The target was pyridoxamine 5'-phosphate oxidase from Halobacteria, or possibly one domain of it. Its binding site was an acidic surface made up of helices, strands and the loops between them.

Target sequence: MDDVEYVYTTGVPENELEELLDEQGHGTLALADGNDAYAVPLNYHYDGSRFVIRMSDEPGSTKVEYAETTDTATFVVYEFDEETTSSWSVMIRGRIDRLPQEEQNEYTDTRLNELFPPFRLFDEAVPEVEMVLYELEPIEITGRRTID

Starting minibinder, 84 residues: SSLKEILSELSEENKEYVKKAVRELIERLRAGDRNLKELMKIIRTIPYDSAPTKQVKKYLYYLIKQRDVDYVIENLERILEILN

Backbone model:
Amino acid sequence: MDDVEYVYTTGVPENELEELLDEQGHGTLALADGNDAYAVPLNYHYDGSRFVIRMSDEPGSTKVEYAETTDTATFVVYEFDEETTSSWSVMIRGRIDRLPQEEQNEYTDTRLNELFPPFRLFDEAVPEVEMVLYELEPIEITGRRTID
Amino acid sequence: SSLKEILSELSEENKEYVKKAVRELIERLRAGDRNLKELMKIIRTIPYDSAPTKQVKKYLYYLIKQRDVDYVIENLERILEILN
């Protein structure tokens, strides 16, 4: 993905958008089957180019089914500070695709813990459910924040 | 790459920024201050400029969110030990 357009409002520079994404680490992925919308909160890893997302791959999983039917997904990352009533949000639009199996095979448990630490620290990992990695390749990243 | 390897790749200038921020984080946490917004401001004082520095900042943002304050402090102290 060489062609990401960073659009910001209220003076959020591109380098600042990248750091906001590093600060957070979780967001909401919006998917669609035609007009039927589905949203799921999840953790992500952003490498400066794409987002890596981990989802359960169980039979009949709604999020996996919707990932397969979505033309353009939206991923929203935001924070709201009630004390200052300030906020920021980053909206990512892009294609979501299952990582090829050979690429997924390179993700060891150690690597997954580095990418998604909150899920691995407390789970003995008796996942009867396999986890599948998806990539979200951004077409557009838009940042907004409250005006100072 | 291991945390030790990433820390070894920092410029000398950025090592000093990291040490200063980490010392301040430890001081606040030992005093019982868990205001995440203020802790994040401390991490923001480290320049967001090179791949290894970005990786260190990403680790610090992850670390300060952990519930176990002693675990957080222990790992912050490990960073200082590696850098000193």

All structures here were modelled, so every effect on binding was a prediction, not a measurement. Residues below are the binder's unless marked as the target's.

At the start, Arg44, Tyr48, Lys54, Lys57, Lys58 and Tyr61 faced a helical stretch of the target bearing Glu18, Glu19, Asp22 and Glu23, while Tyr62 rested on target Pro117. Each mutant was made from and compared with the template, meaning the best design up to that point.

The first mutant had asparagine in place of Lys37, arginine in place of Lys65 and tyrosine in place of Gln66. In helix 3, Lys37 had formed a salt bridge with target Asp81 and a hydrogen bond with target Thr84. In helix 4, Lys65 had hydrogen-bonded to the target backbone at Glu23 and Gln24, and Gln66 had grazed target Leu121. Predicted binding was improved, and this became the template. Asn37 hydrogen-bonded to target Asp81, Arg65 kept the bond to target Glu23 and lay against target Phe119, and Tyr66 met target Pro118. The added packing may have helped, though no substitution could be credited alone.

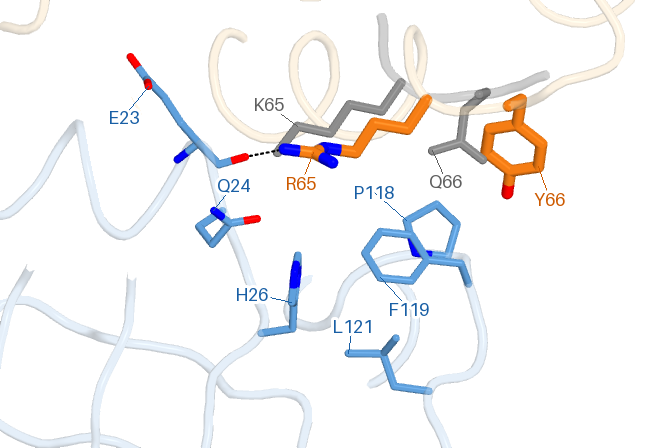
Arginine in place of Lys65 and tyrosine in place of Gln66 near target Glu23, Pro118 and Phe119, with old side chains gray, new ones orange and target residues blue. Only one of the repeated predictions is pictured each time, with dashes for its possible hydrogen bonds; the discussion ignores those that don't recur across predictions.

The second mutant carried lysine in place of Leu36 in helix 3, with serine in place of Thr53 and leucine in place of Gln55 in helix 4. None of the old residues had consistently touched the target. The modelled interaction got stronger, and all three substitutions were kept. The binder shifted, Leu55 settled against target Leu112, and helix 1 engaged target Arg111 and Glu114, while Tyr62 left target Gly25 and Pro117. The hydrophobic leucine pairing and the helix 1 contacts plausibly outweighed the losses.

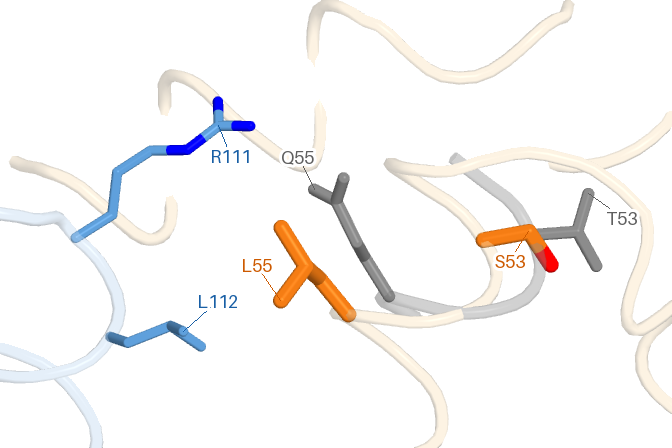
Leucine in place of Gln55 and serine in place of Thr53, with target Arg111 and Leu112.

Next came tyrosine in place of Leu3, which had brushed target Leu115 from helix 1, and phenylalanine in place of Leu55, the partner of target Leu112. Predicted binding was reduced. Neither ring found a steady contact, and Ser2, Ile6 and Glu9 lost hold of target Arg111. The aromatic side chains may have been too bulky for this arrangement.

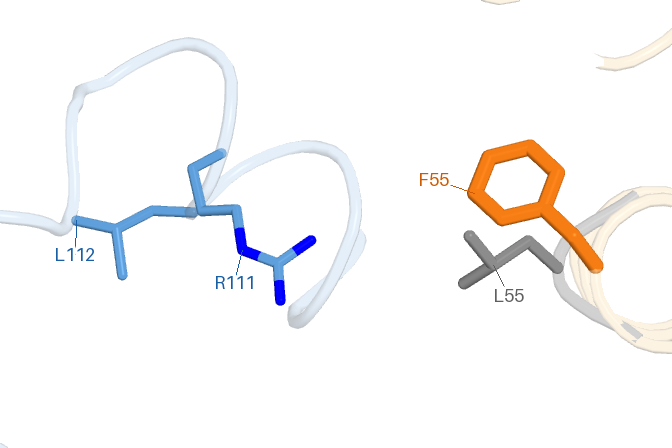
Phenylalanine in place of Leu55, with target Arg111 and Leu112.

The fourth mutant combined arginine in place of Leu3, valine in place of Ile6 and alanine in place of Arg67. Leu3 had lightly touched target Leu115, Ile6 had leaned on target Arg111, and loop residue Arg67 had no regular partner. The modelled interaction got much weaker. Arg3 hydrogen-bonded to the backbone of target Asn113, but the binder moved and helix 1 lost its contacts with target Arg111 and Glu114, apparently a poor exchange.

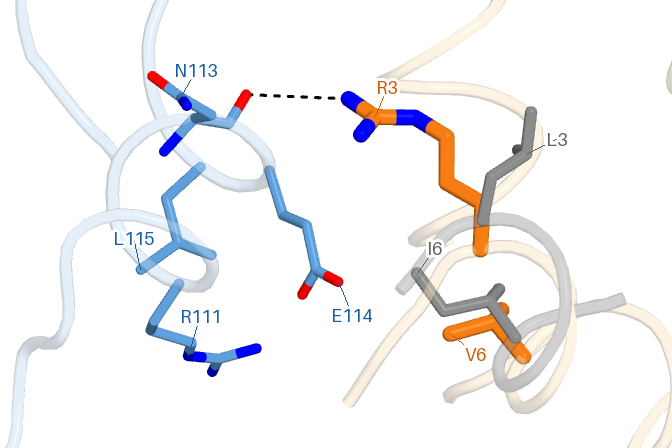
Arginine in place of Leu3 and valine in place of Ile6, with target Arg111, Asn113, Glu114 and Leu115.

Alanine in place of Tyr62 was then paired with tyrosine in place of Arg65, both in helix 4. Tyr62 had lain against target Phe116, while Arg65 had bonded to the backbone of target Glu23, touched target Gln24 and formed a salt bridge with target Glu79. Predicted binding was greatly reduced. Ala62 touched target Pro117, and Tyr65 met target His26 and hydrogen-bonded to target Glu79. Losing a large ring and a charge pair together was the likely cost.

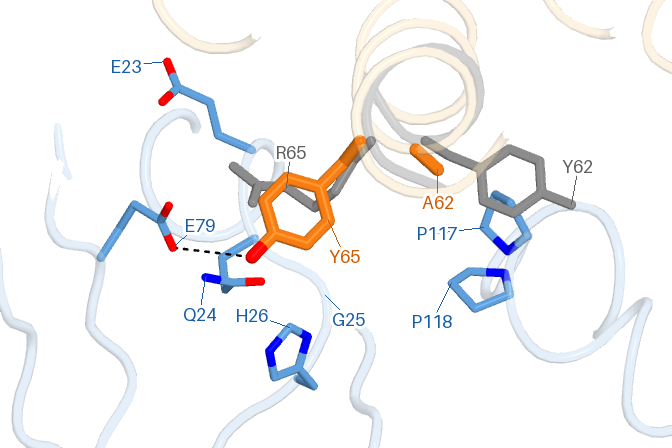
Tyrosine in place of Arg65 and alanine in place of Tyr62, with target Glu23, His26, Glu79 and Pro117.

The sixth mutant had leucine in place of Tyr48, phenylalanine in place of Leu55 and lysine in place of Arg67. From its loop, Tyr48 had covered target Glu18 and Glu19 and hydrogen-bonded to target Asp22. Leu55 had touched target Leu112, and Arg67 had no steady partner. The modelled interaction became far weaker, and the binder could not be placed reliably. Leucine lacks tyrosine's ring and hydroxyl, which may have mattered, but Phe55 could also have contributed.

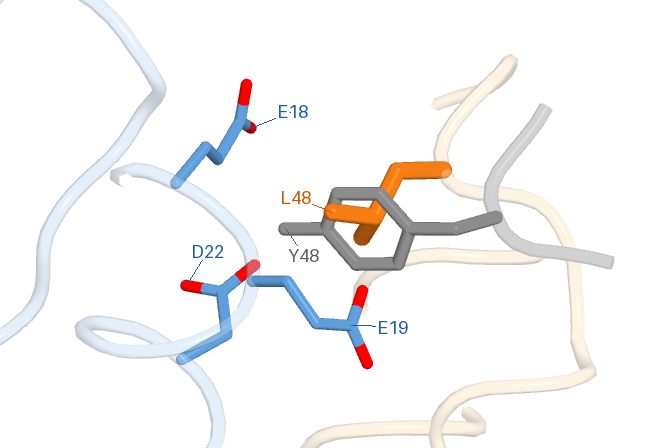
Leucine in place of Tyr48, with target Glu18, Glu19 and Asp22.

Valine in place of Asn35 came with glutamine in place of Met40. Loop residue Asn35 had hydrogen-bonded to target Glu83, and Met40 in helix 3 had just reached target Glu23. The pair reduced predicted binding. Gln40 remained marginal, Val35 made no lasting contact, and a shift of the binder cost helix 1 contacts. Valine's side chain cannot donate a hydrogen bond, a possible reason for the decline.

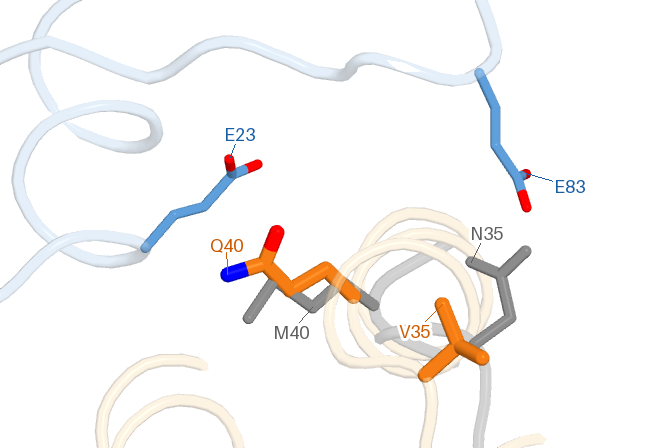
Valine in place of Asn35 and glutamine in place of Met40, with target Glu23 and Glu83.

The eighth mutant put glutamine in place of Leu55, phenylalanine in place of Tyr59 and lysine in place of Arg65. Leu55 had contacted target Leu112, Tyr59 target Leu115 and Phe116, and Arg65 target Glu23, Gln24 and Glu79. The modelled interaction got weaker. In the shifted complex, Gln55 and Phe59 had no steady partners, and Lys65 only hydrogen-bonded to target Gln24. Both the lost packing and the lost salt bridge could have counted.

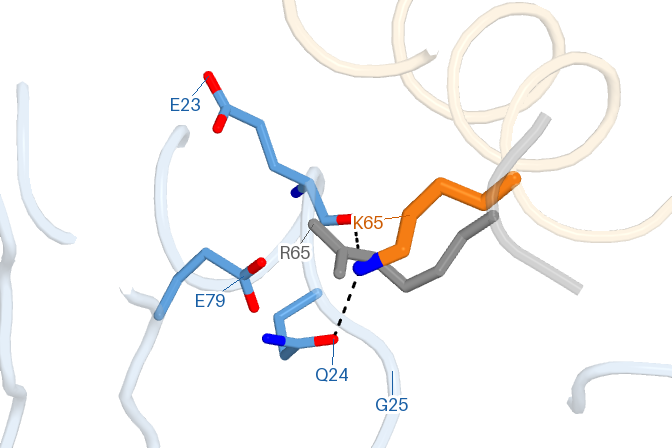
Lysine in place of Arg65, with target Glu23, Gln24, Gly25 and Glu79.

Lysine in place of Arg65 recurred alongside glutamate in place of Ser8 and serine in place of Asn35. Arg65 had held the same three partners, Ser8 in helix 1 had none, and Asn35 had bonded to target Glu83. Predicted binding was reduced here too. Lys65 bonded to target Gln24 and kept the salt bridge to target Glu79, but missed the backbone of target Glu23. Ser35 only skimmed target Glu83, and helix 1 loosened. Arginine's broad guanidinium group may have bridged several partners better than lysine's single amine.

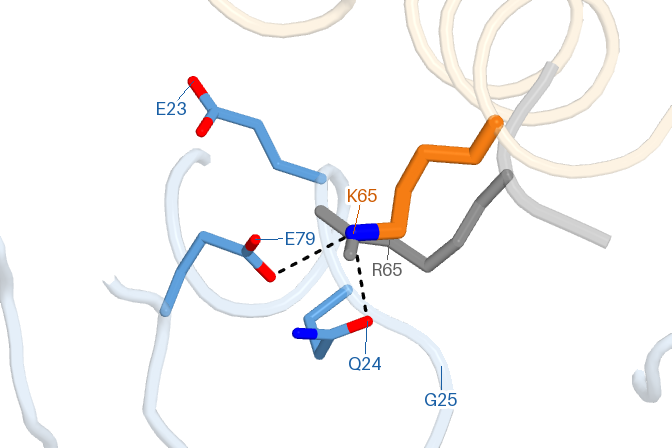
Lysine in place of Arg65, shown with target Glu23, Gln24 and Glu79.

The tenth mutant had serine in place of Asn35, the hydrogen-bond partner of target Glu83, and phenylalanine in place of Met40, which had scarcely reached target Glu23. The modelled interaction got stronger, making this the new template. Ser35 preserved the hydrogen bond, and Phe40 pressed against target Glu23. A ring covering the glutamate's nonpolar stem was a plausible source of the gain, although neither substitution was tested alone.

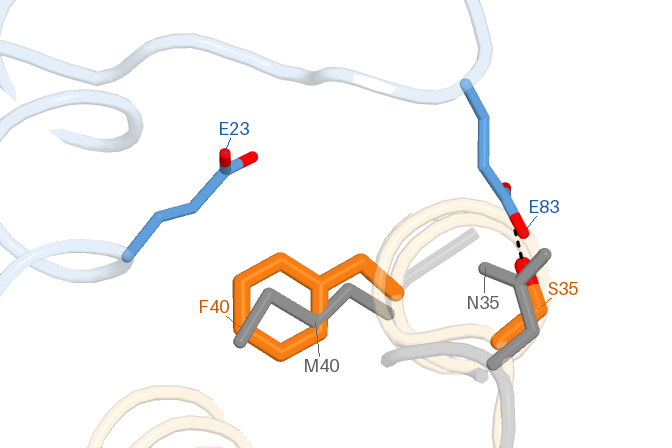
Serine in place of Asn35 and phenylalanine in place of Met40, with target Glu23 and Glu83.

That template received histidine in place of Phe40, asparagine in place of Arg44 and arginine in place of Tyr48. Phe40 had covered target Glu23, Arg44 had formed a salt bridge with it from the same helix, and Tyr48 had engaged target Glu18, Glu19 and Asp22. Predicted binding was sharply reduced, with no dependable arrangement of the complex. Disturbing three contacts with the acidic helix at once probably removed too much support.

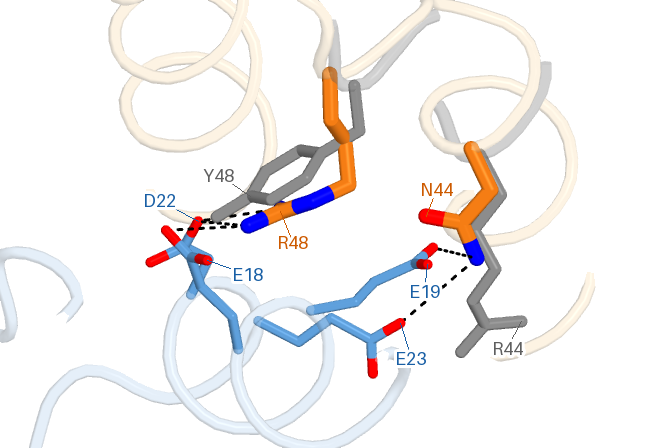
Arginine in place of Tyr48 and asparagine in place of Arg44, with target Glu18, Glu19, Asp22 and Glu23.

The twelfth mutant carried proline in place of Arg44, glutamine in place of Lys54 and isoleucine in place of Tyr59. Arg44 and Lys54 had formed salt bridges with target Glu23 and Glu18 respectively, while Tyr59 had no steady contact in this template. A much weaker modelled interaction followed, and the binder's position was uncertain. Removing two positive charges probably hurt, and proline may also have distorted helix 3.

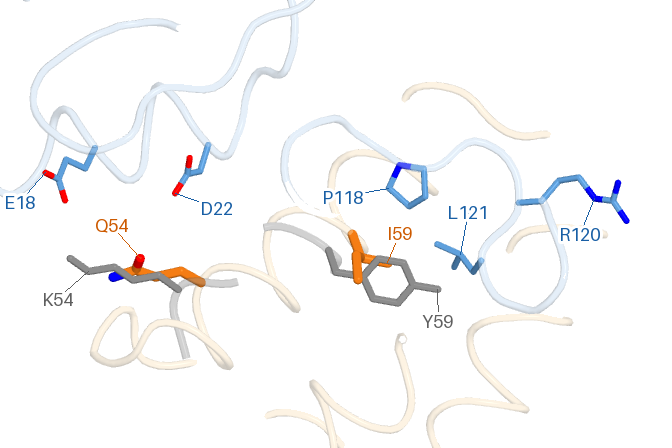
Isoleucine in place of Tyr59 and glutamine in place of Lys54, with target Glu18, Asp22, Pro118 and Leu121.

Another mutant had glutamate in place of Asp33 in a loop, plus glutamate in place of Asp70 and lysine in place of Arg78 in helix 5. None of these positions had engaged the target. Predicted binding was essentially unchanged, and the template was retained. The new residues also stayed off the interface and conserved charge, which likely explained the tolerance.

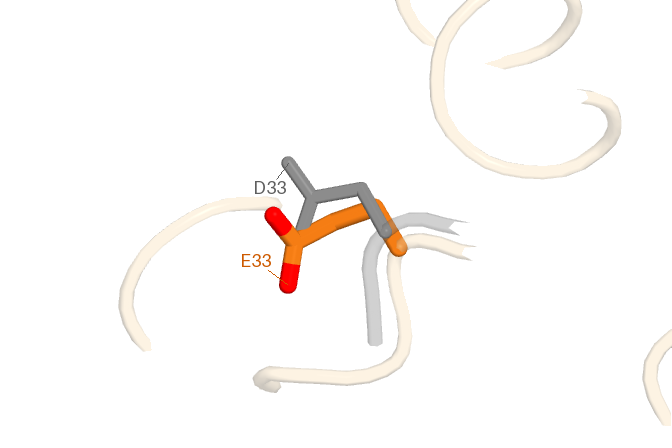
Glutamate in place of Asp33, with no target residue near enough to show.

Threonine in place of Ser2 was combined with arginine in place of Tyr62. Ser2 had touched and hydrogen-bonded to target Glu114, and Tyr62 had rested on target Pro117. The modelled interaction got far weaker. Thr2 lost contact, and Arg62 bonded to the target backbone at Asp22 and Leu115. The binder shifted, separating Ser35 from target Glu83 and breaking the salt bridge between Arg65 and target Glu79. New polar contacts seemingly could not compensate.

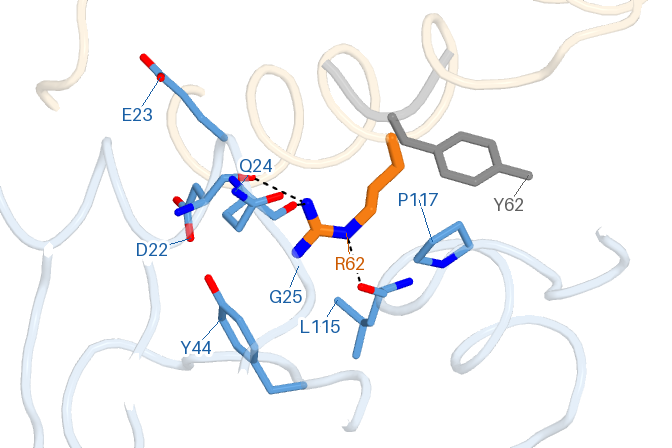
Arginine in place of Tyr62, with target Asp22, Leu115 and Pro117.

The fifteenth mutant had glutamine in place of Ser2, valine in place of Ile6 and glutamate in place of Lys57. Ser2 had bonded to target Glu114, Ile6 had no stable partner in this template, and Lys57 in helix 4 had formed a salt bridge with target Glu19. Predicted binding was greatly reduced. Gln2 and Val6 both gained contact with target Arg111, but Glu57 sat close to target Glu19. Turning attraction into repulsion was the likeliest cause.

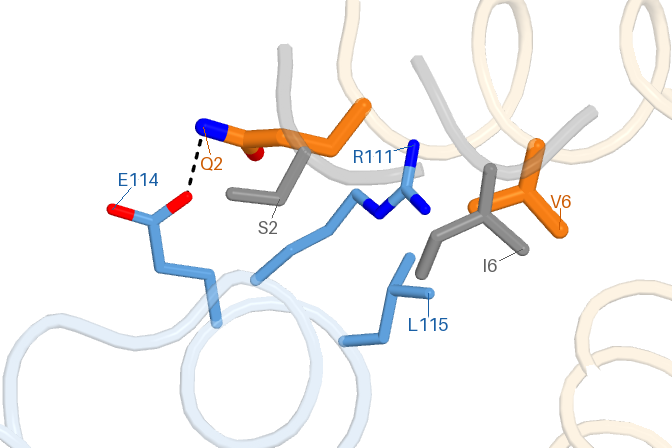
Glutamine in place of Ser2 and valine in place of Ile6, with target Arg111, Glu114 and Leu115.

Then came histidine in place of Lys36, arginine in place of Tyr48 and leucine in place of Tyr66. In this template, Lys36 had formed a salt bridge with target Glu79, Tyr48 had engaged target Glu18, Glu19 and Asp22, and Tyr66 had packed against and hydrogen-bonded to target Gly25 and His26. The modelled interaction weakened greatly. Arg48 formed salt bridges with all three of the tyrosine's former partners, yet the binder shifted and neither His36 nor Leu66 held the target. Extra charge pairs apparently did not replace what was lost.

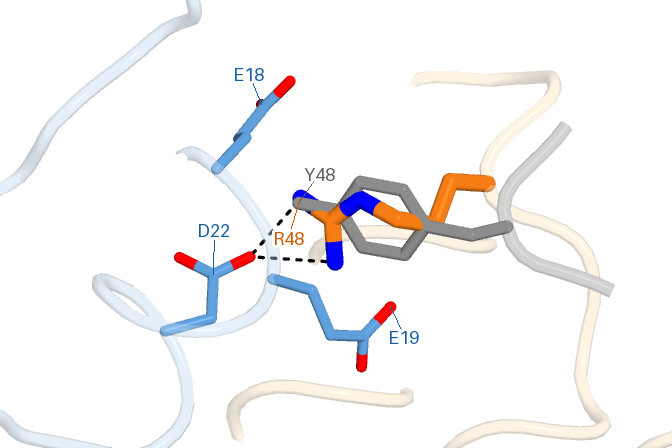
Arginine in place of Tyr48, with target Glu18, Glu19 and Asp22.

The seventeenth mutant put glutamate in place of Ser8 and phenylalanine in place of Ala51, positions in helices 1 and 4 without steady target contacts. Predicted binding was reduced. Neither new residue engaged the target, but Ser2 lost target Glu114 and Tyr66 lost its bond to target Gly25. The contacts did not reveal how the substitutions caused this.

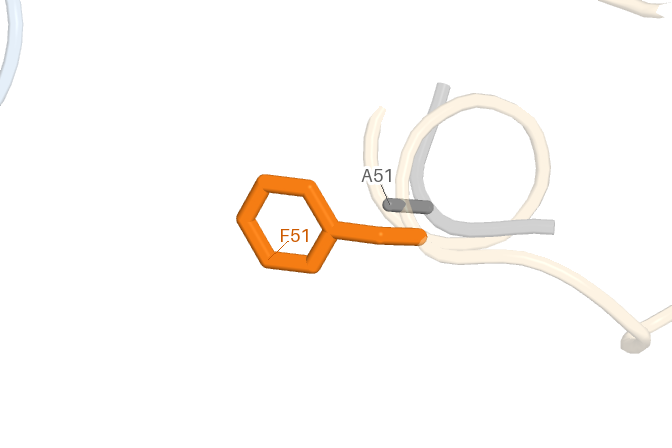
Phenylalanine in place of Ala51, with no target residue close enough to draw.

Lysine in place of Asn37 was tried with phenylalanine in place of Tyr62. Asn37 had only brushed target Asp81, Glu83 and Thr84, while Tyr62 had lain on target Pro117. The modelled interaction got weaker. Lys37 touched target Thr84 and formed a salt bridge with target Asp148, and Phe62 spread over target Pro117, Pro118 and Leu121. The binder moved, however, and Ser2 left target Glu114 while Lys54 no longer packed against target Glu18, perhaps outweighing those gains.

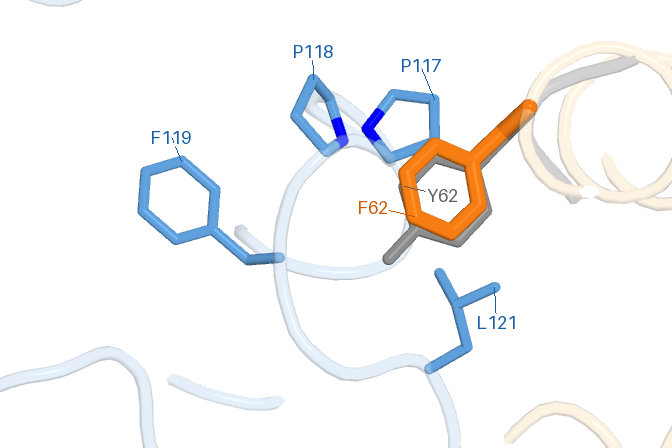
Phenylalanine in place of Tyr62, with target Pro117, Pro118, Phe119 and Leu121.

The best design overall was the tenth mutant, which had accumulated Ser35, Lys36, Asn37, Phe40, Ser53, Leu55, Arg65 and Tyr66. Its predicted binding was greatly improved over the start, and its interface was modelled with confidence.

Final sequence: SSLKEILSELSEENKEYVKKAVRELIERLRAGDRSKNELFKIIRTIPYDSAPSKLVKKYLYYLIRYRDVDYVIENLERILEILN

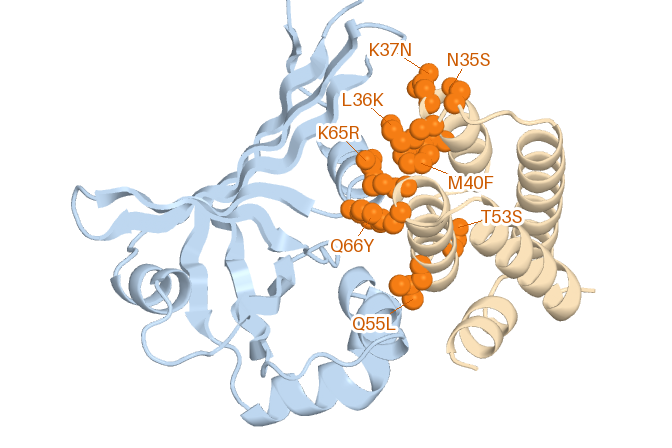
The final complex, with the target pale blue, the binder pale orange and side chains that differ from the start as orange spheres.

The predictions favored a binder that met the target's acidic helix with both positive charges and aromatic rings. Arg44, Lys54 and Lys57 paired with target Glu23, Glu18 and Glu19, while Phe40, Tyr48, Lys58 and Tyr61 packed along the same stretch. Beside this core, they favored arginine at 65 and lysine at 36 for target Glu79, tyrosine at 62 for target Pro117, and tyrosine at 66 for target Gly25 and His26. Small hydrogen-bond donors at 2 and 35 suited target Glu114 and Glu83.

Because substitutions always came in groups, these preferences remained inferences. The predictions argued against an acid at 57, removing the charges at 44 and 54, proline within helix 3, phenylalanine at 55, and replacing Arg65 or the tyrosines at 48, 62 and 66, even when the replacement offered more positive charge to this acidic surface.